Client: How can a small helical binder cover a long stretch of greasy side chains while also satisfying the polar and charged groups around it? That is the problem at this site on a DUF2059 domain-containing protein from Gammaproteobacteria.

The target is: MKNLRKFIVVALLVASPISGMAADKQEVVDRLLEVMKVEKQLSGGFEAMTPVIEQLANNLQLNATEKEELVNIYRDWFINDINRQNIIVEMGALYSQAFSQQEIELMIEFYATPVGQKLVEKSPALMQAGAQLGMQEAERAQPKLIETLTPFLEKHQIQ

The starting minibinder is: SRERRIRLRALRILLRIQEKLFKGFKKGMEEFFKKASKDPDASGFDRFFGAQSPLIAFFAQIVLLQFVANNFDKVVKELEKEE

Backbone model:
């Protein structure tokens, strides 16, 4: 039984160009995530959390020692509890599902250019700045939303 | 001690809201990506955005933490009125 399975596996690997194509796509996907520096983007995202954590510490009226403890709690959570490898694996599967190998190769070519690498480097800061702009606009527009929601909630007796 | 108790309660309330908002956001992103990956008419941007969804979900934690920080004083004031 074991010898038959080994024989079948070896015969399939030797005779099948499809096995080579599947390995090639996975290698291309892994190369894409490498040139996009996904691990560095995650680290940059955590570093972007630090000013927000300090704001929270101020809201809690923490002293300097307590602020450092709070930052270390979030750092430990990012280092030890966030499964960064799972994020990378999931992104690889999503790219493989969403794009052909040839399309992924075109993305690699773009990201390998100087402007592609600059985009990768700036991405965490741009995402943070974009989120802050979105929150500012939502805050500015919130009074109008509340004004229109209130009659809806009253009409439907929602409290 | 009363002040500290109220601030801790405000934090717990906001963290529970953050948890619920994140679960809803994650579910919405997963549904969006599932549709975009299977739709032959989905744009290249929609497919790219969908493939970024695990990274976007991680950054969403930063946005939701900012929400907690921005609303902390409001919740503290409301809790002080109850006492």
């Amino acid at each position: 039984m074991k010898n038959l399975r080994k024989f079948i596996v070896v015969a399939l690997l030797v005779a099948s160009p499809i096995s080579g194509m599947a390995a090639d796509k996975q290698e291309v996907v892994d190369r894409l995530l490498e040139v996009m520096k996904v691990e560095k983007q995650l680290s940059g995202g955590f570093e972007a959390m630090t000013p927000v954590i300090e704001q929270l510490a101020n809201n809690l009226q923490l002293n300097a020692t307590e602020k450092e403890e709070l930052v270390n709690i979030y750092r430990d959570w990012f280092i030890n509890d966030i499964n960064r490898q799972n994020i990378i694996v999931e992104m690889g599967a999503l790219y493989s599902q969403a794009f052909s190998q040839q399309e992924i190769e075109l993305m690699i070519e773009f990201y390998a250019t100087p402007v592609g690498q600059k985009l990768v480097e700036k991405s965490p800061a741009l995402m943070q700045a974009g989120a802050q702009l979105g929150m500012q606009e939502a805050e500015r527009a919130q009074p109008k939303l509340i004004e229109t929601l209130t009659p809806f909630l009253e009409k439907h007796q929602i409290q | 001690s009363r002040e500290r108790r109220i601030r801790l309660r405000a934090l717990r309330i906001l963290l529970r809201i953050q948890e619920k908002l994140f679960k809803g956001f994650k579910k919405g992103m997963e549904e969006f990506f599932k549709k975009a990956s299977k739709d032959p008419d989905a744009s290249g941007f929609d497919r790219f955005f969908g493939a970024q969804s695990p990274l976007i979900a991680f950054f969403a934690q930063i946005v939701l933490l900012q929400f907690v920080a921005n609303n902390f004083d409001k919740v503290v004031k409301e809790l002080e009125k109850e006492e």

Consultant: Its second helix lies along the target's nonpolar surface, and its first adds contacts at the edges. Every structure and binding outcome here is a prediction, with nothing measured. Each mutant is compared with the baseline, the best design so far.

Client: What does P54A do to the binder?

Consultant: It ranks far worse. The proline rests against target E90, M91 and L94, and with alanine no reliable binding mode emerges. The ring may supply both packing and a useful local helix shape.

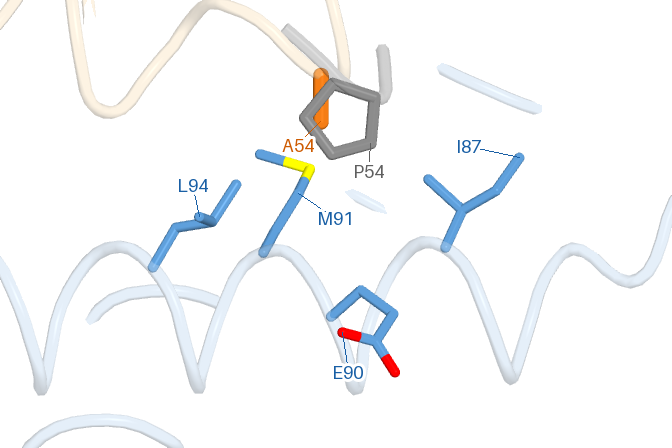
P54A with target I87, E90, M91 and L94, showing the old side chain in gray, the new in orange and target residues in blue. Dashes in these pictures mark polar contacts in a single prediction; the text goes by what most predictions agree on, which may be fewer bonds.

Client: And S37L+G44F?

Consultant: That mutant is a better predicted binder and becomes the baseline. Serine and glycine hardly reach the target, whereas L37 meets target Q97 and A98, and F44 meets target F99 and M107. Added nonpolar coverage probably helps, though neither substitution can be credited alone.

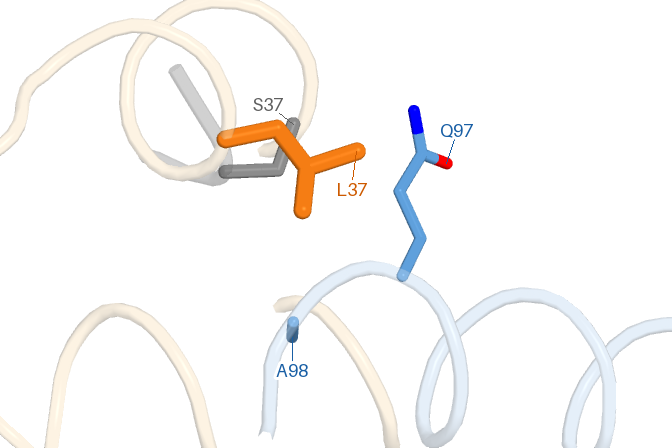
S37L beside target Q97 and A98.

Client: How about A51T+F67I?

Consultant: The pair is expected to hurt. Threonine keeps alanine's contacts with target L94 and Y95 and adds F99, but binder P54 loses target E90. Position 67 grazes target M135 either way. A branched, polar residue may fit poorly at 51, though that is not isolated.

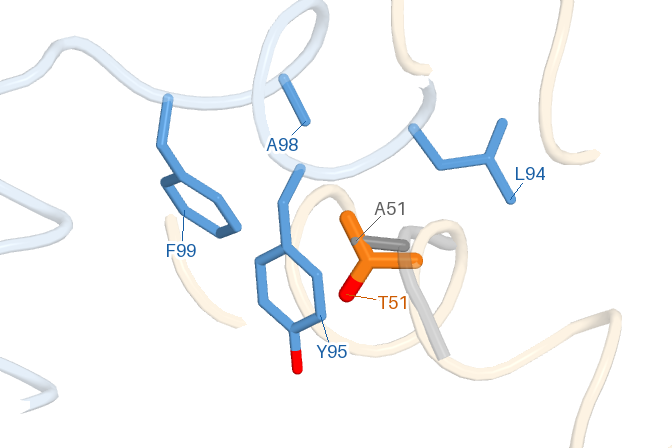
A51T among target L94, Y95, A98 and F99.

Client: What happens with F44I+F58I?

Consultant: It ranks worse. Position 44 keeps target F99 but loses M107, while 58 keeps target F78, I82 and I87 but loses L42 and G45. Isoleucine apparently cannot span what the rings do.

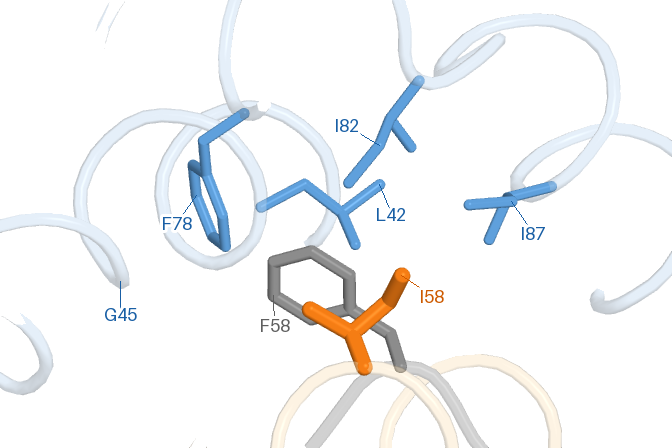
F58I with target L42, G45, F78, I82 and I87.

Client: And F72R?

Consultant: It is predicted to be very harmful. Phenylalanine lies against target N59 and L60, and the arginine mutant cannot be placed with confidence. A flexible, charged side chain is probably a poor cover for that leucine.

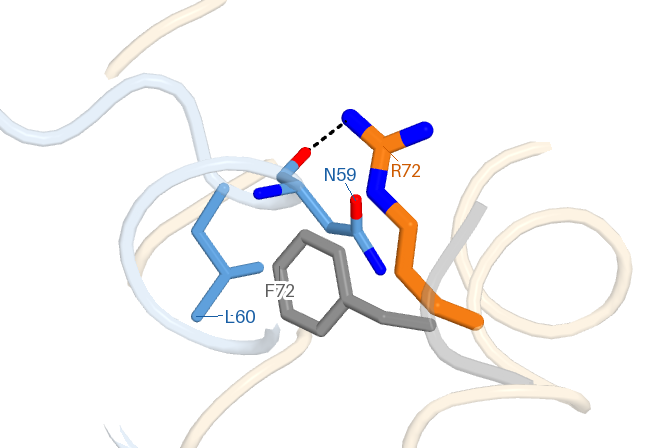
F72R near target N59 and L60.

Client: How does L37S+F59Y fare?

Consultant: It ranks about level, so the baseline stays. Serine gives up leucine's packing with target Q97 and A98. Tyrosine keeps target P124 and M127, trades G45 for Q128 and hydrogen-bonds to Q41. The effects could both be small, or could cancel.

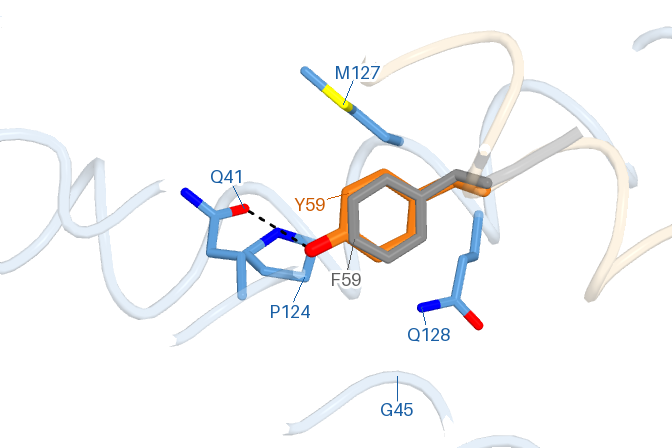
F59Y with target Q41, G45, P124, M127 and Q128.

Client: What about G50A?

Consultant: It is predicted to bind far better, and is carried forward. Both residues only brush target L94. Elsewhere, binder I62 gains target Q128 and binder F33 loses target L94, which hardly explains so large a gain. Alanine may stabilize the helix, since it favors that conformation much more than glycine does.

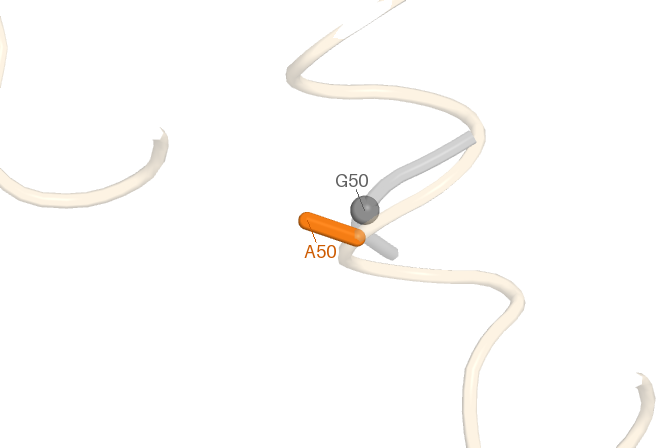
G50A, with no target residue near enough to be drawn.

Client: And F44L+L55V?

Consultant: This is a far poorer predicted binder. Position 44 loses target M107, and 55 keeps target M91 but loses L42. Binder F58 also leaves target G45. The shorter side chains plausibly leave gaps in the packing.

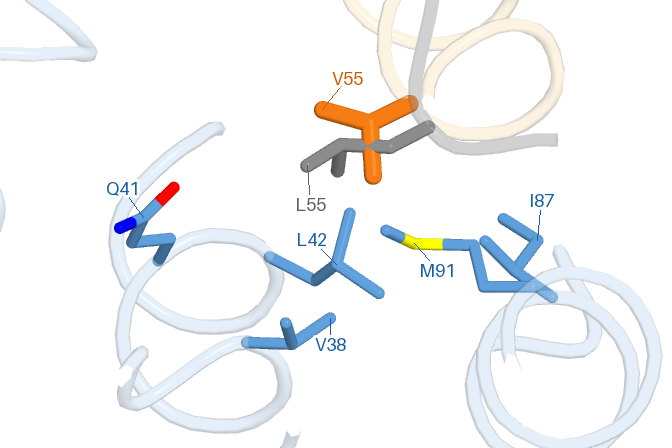
L55V among target V38, Q41, L42, I87 and M91.

Client: What comes of P54A+F58I?

Consultant: It ranks far worse. Of proline's partners, alanine retains only target M91, while position 58 holds target L42 but loses G45, F78 and I82. That fits the earlier setbacks involving each substitution.

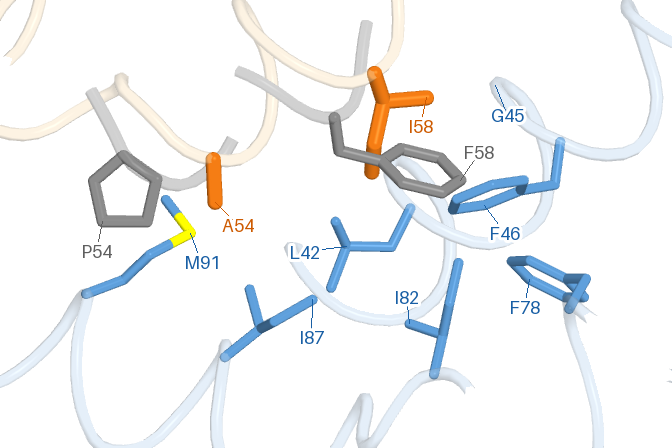
P54A and F58I with target L42, G45, F78, I82 and M91.

Client: How about A69V+N70S?

Consultant: The pair is predicted to be harmless, but is not kept. Valine adds target V52 to Q55 and L56, losing alanine's backbone hydrogen bond to target N59. Serine drops asparagine's hydrogen bond to target Q132. Extra packing may offset the polar losses.

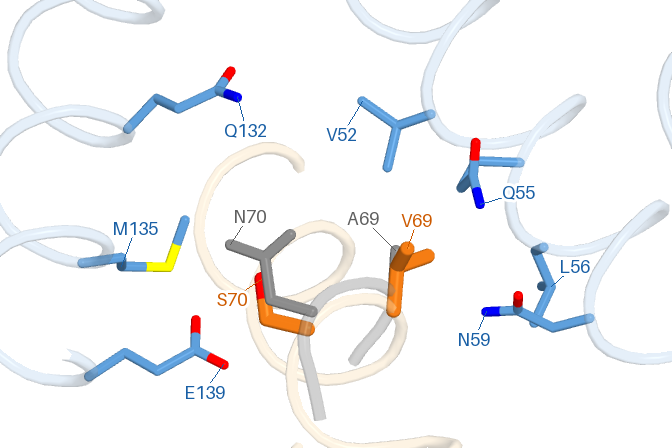
A69V and N70S with target V52, Q55, L56, N59 and Q132.

Client: And A51L+F67I?

Consultant: That is expected to hurt badly, and no dependable complex is modelled. The earlier mutant with threonine at 51 also carries F67I and suffers less, though against another baseline. This suggests that the space beside target L94 and Y95 has little room for anything beyond alanine.

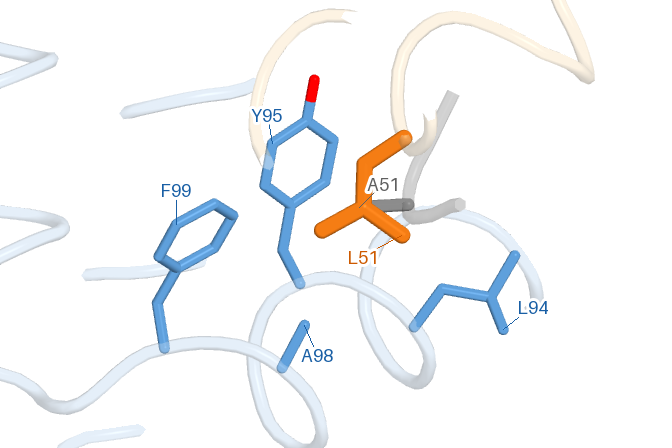
A51L among target L94, Y95, A98 and F99.

Client: What does V68F+F72Q do?

Consultant: It is predicted to bind far worse. Valine's faint touch on target L56 gives way to a ring with no consistent partner. Glutamine only skims target N59 and L60, which phenylalanine covers. Together with F72R, this points to a need for nonpolar bulk at 72.

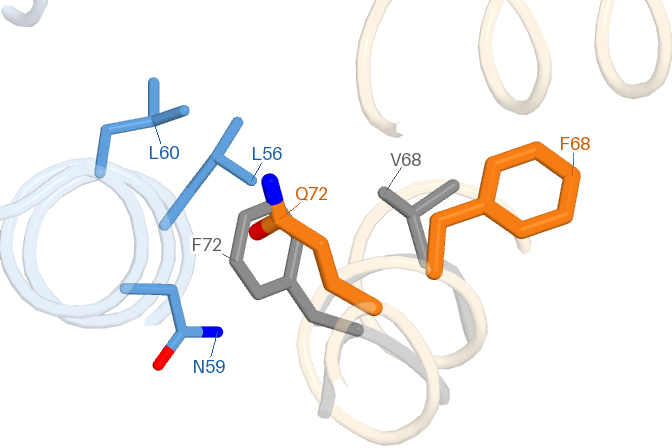
V68F and F72Q near target L56, N59 and L60.

Client: And R47K?

Consultant: The ranking is essentially unchanged, and arginine stays. Lysine still lies against target A98 and F99, but lacks the hydrogen bond to A98's backbone and the salt bridge to target E103. Those polar links seem dispensable.

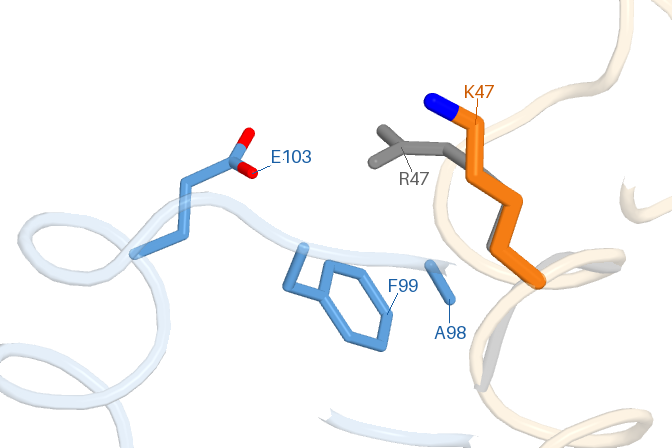
R47K beside target A98, F99 and E103.

Client: What about E3S+R4V?

Consultant: It is also predicted to be harmless, leaving the baseline as it is. The hydrogen bond from E3 to target Q61 disappears, as does the salt bridge from R4 to target E66. Water probably competes well for such groups at the edge of the site.

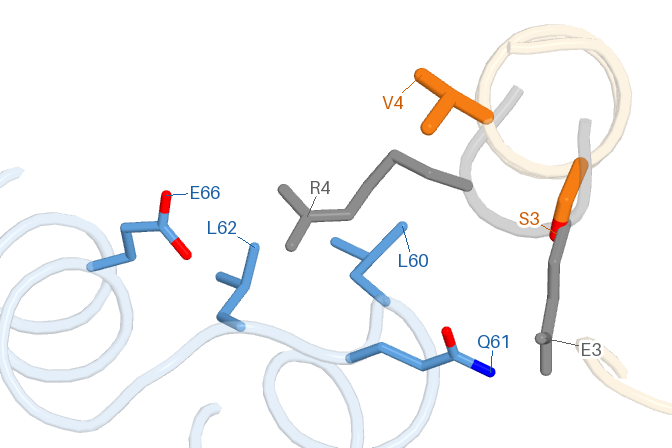
E3S and R4V with target L60, Q61, L62 and E66.

Client: How does F33K+A69V fare?

Consultant: It ranks better, and both substitutions join the baseline. F33 has no lasting target contact by this point, whereas lysine forms a salt bridge with target E90 and lies along L94. Valine again gains target V52 and loses the bond to N59. Its neutral showing alongside N70S hints that lysine contributes, but neither is tested alone.

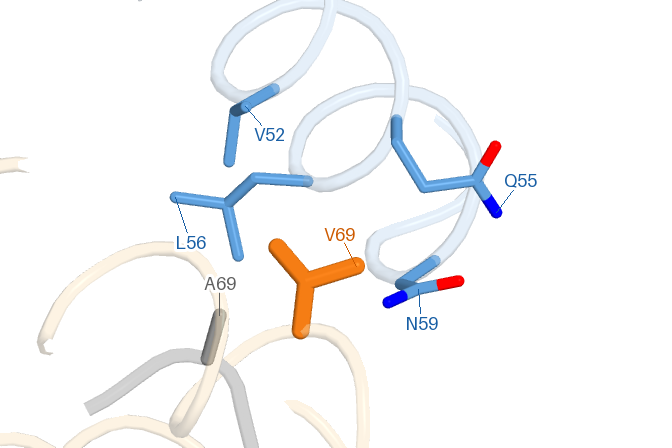
A69V with target V52, Q55, L56 and N59.

Client: And R4K+P54M?

Consultant: That is a poorer predicted binder. Lysine preserves the salt bridge to target E66, while methionine keeps target E90 and M91 and swaps L94 for I87. Since position 4 tolerates valine in another mutant, losing proline's shape is the likelier cause.

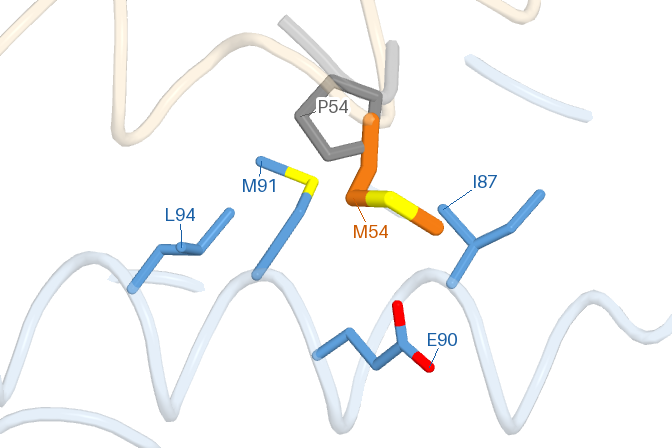
P54M beside target I87, E90, M91 and L94.

Client: What happens with E3S+L37K?

Consultant: It is predicted to be harmful. Serine loses the hydrogen bond to target Q61, and lysine merely grazes target Q97 where leucine covers Q97 and A98. Binder V69 also loses target V52. E3S and L37S each appear in neutral mutants, so lysine itself may be the trouble, more than the missing leucine.

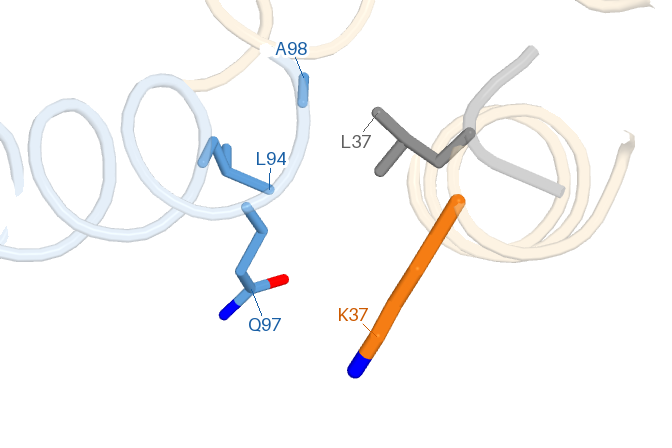
L37K near target L94, Q97 and A98.

Client: And F44I by itself?

Consultant: It ranks about the same, so phenylalanine remains. Isoleucine keeps target F99 and loses M107, apparently at little cost. Although the baselines differ, this suggests that F58I and L55V account for the losses in their pairings with substitutions at 44.

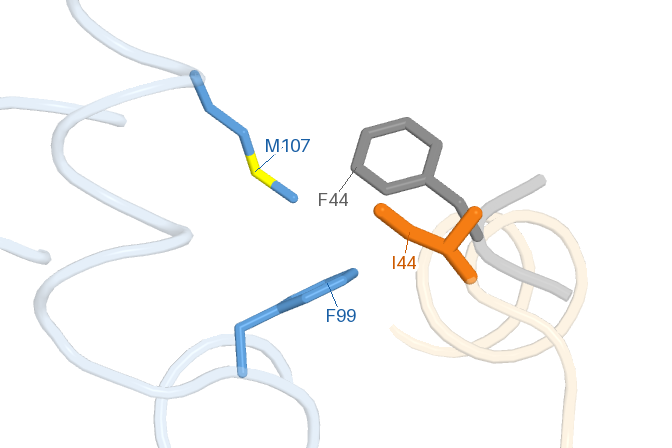
F44I beside target F99 and M107.

Client: Which design is best overall?

Consultant: The one carrying F33K+S37L+G44F+G50A+A69V. It ranks far better than the start, and its interface is confidently predicted.

Its sequence is: SRERRIRLRALRILLRIQEKLFKGFKKGMEEFKKKALKDPDASFFDRFFAAQSPLIAFFAQIVLLQFVVNNFDKVVKELEKEE

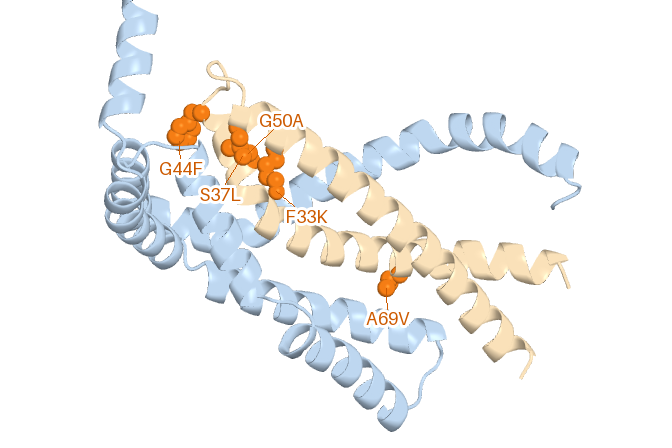
The final complex, with the target pale blue, the binder pale orange and side chains that differ from the start as orange spheres.

Client: So what does this target want from a binder?

Consultant: The predictions favor a closely fitted nonpolar face on the binder's second helix. That means proline at 54 against target M91 and L94, leucine at 55 reaching target L42, phenylalanine at 58 spanning target L42 and F78, and phenylalanine at 72 over target L60. They favor alanine at 50, probably for helix stability, and at 51, where space appears tight.

Around that core, they favor lysine at 33 near target E90 together with valine at 69, and leucine at 37 together with a nonpolar residue at 44 against target F99. The polar links from binder positions 3, 4 and 47 look negotiable. The predictions argue against replacing the proline, enlarging 51, shortening 55 or 58, putting lysine at 37, or making 72 polar or charged.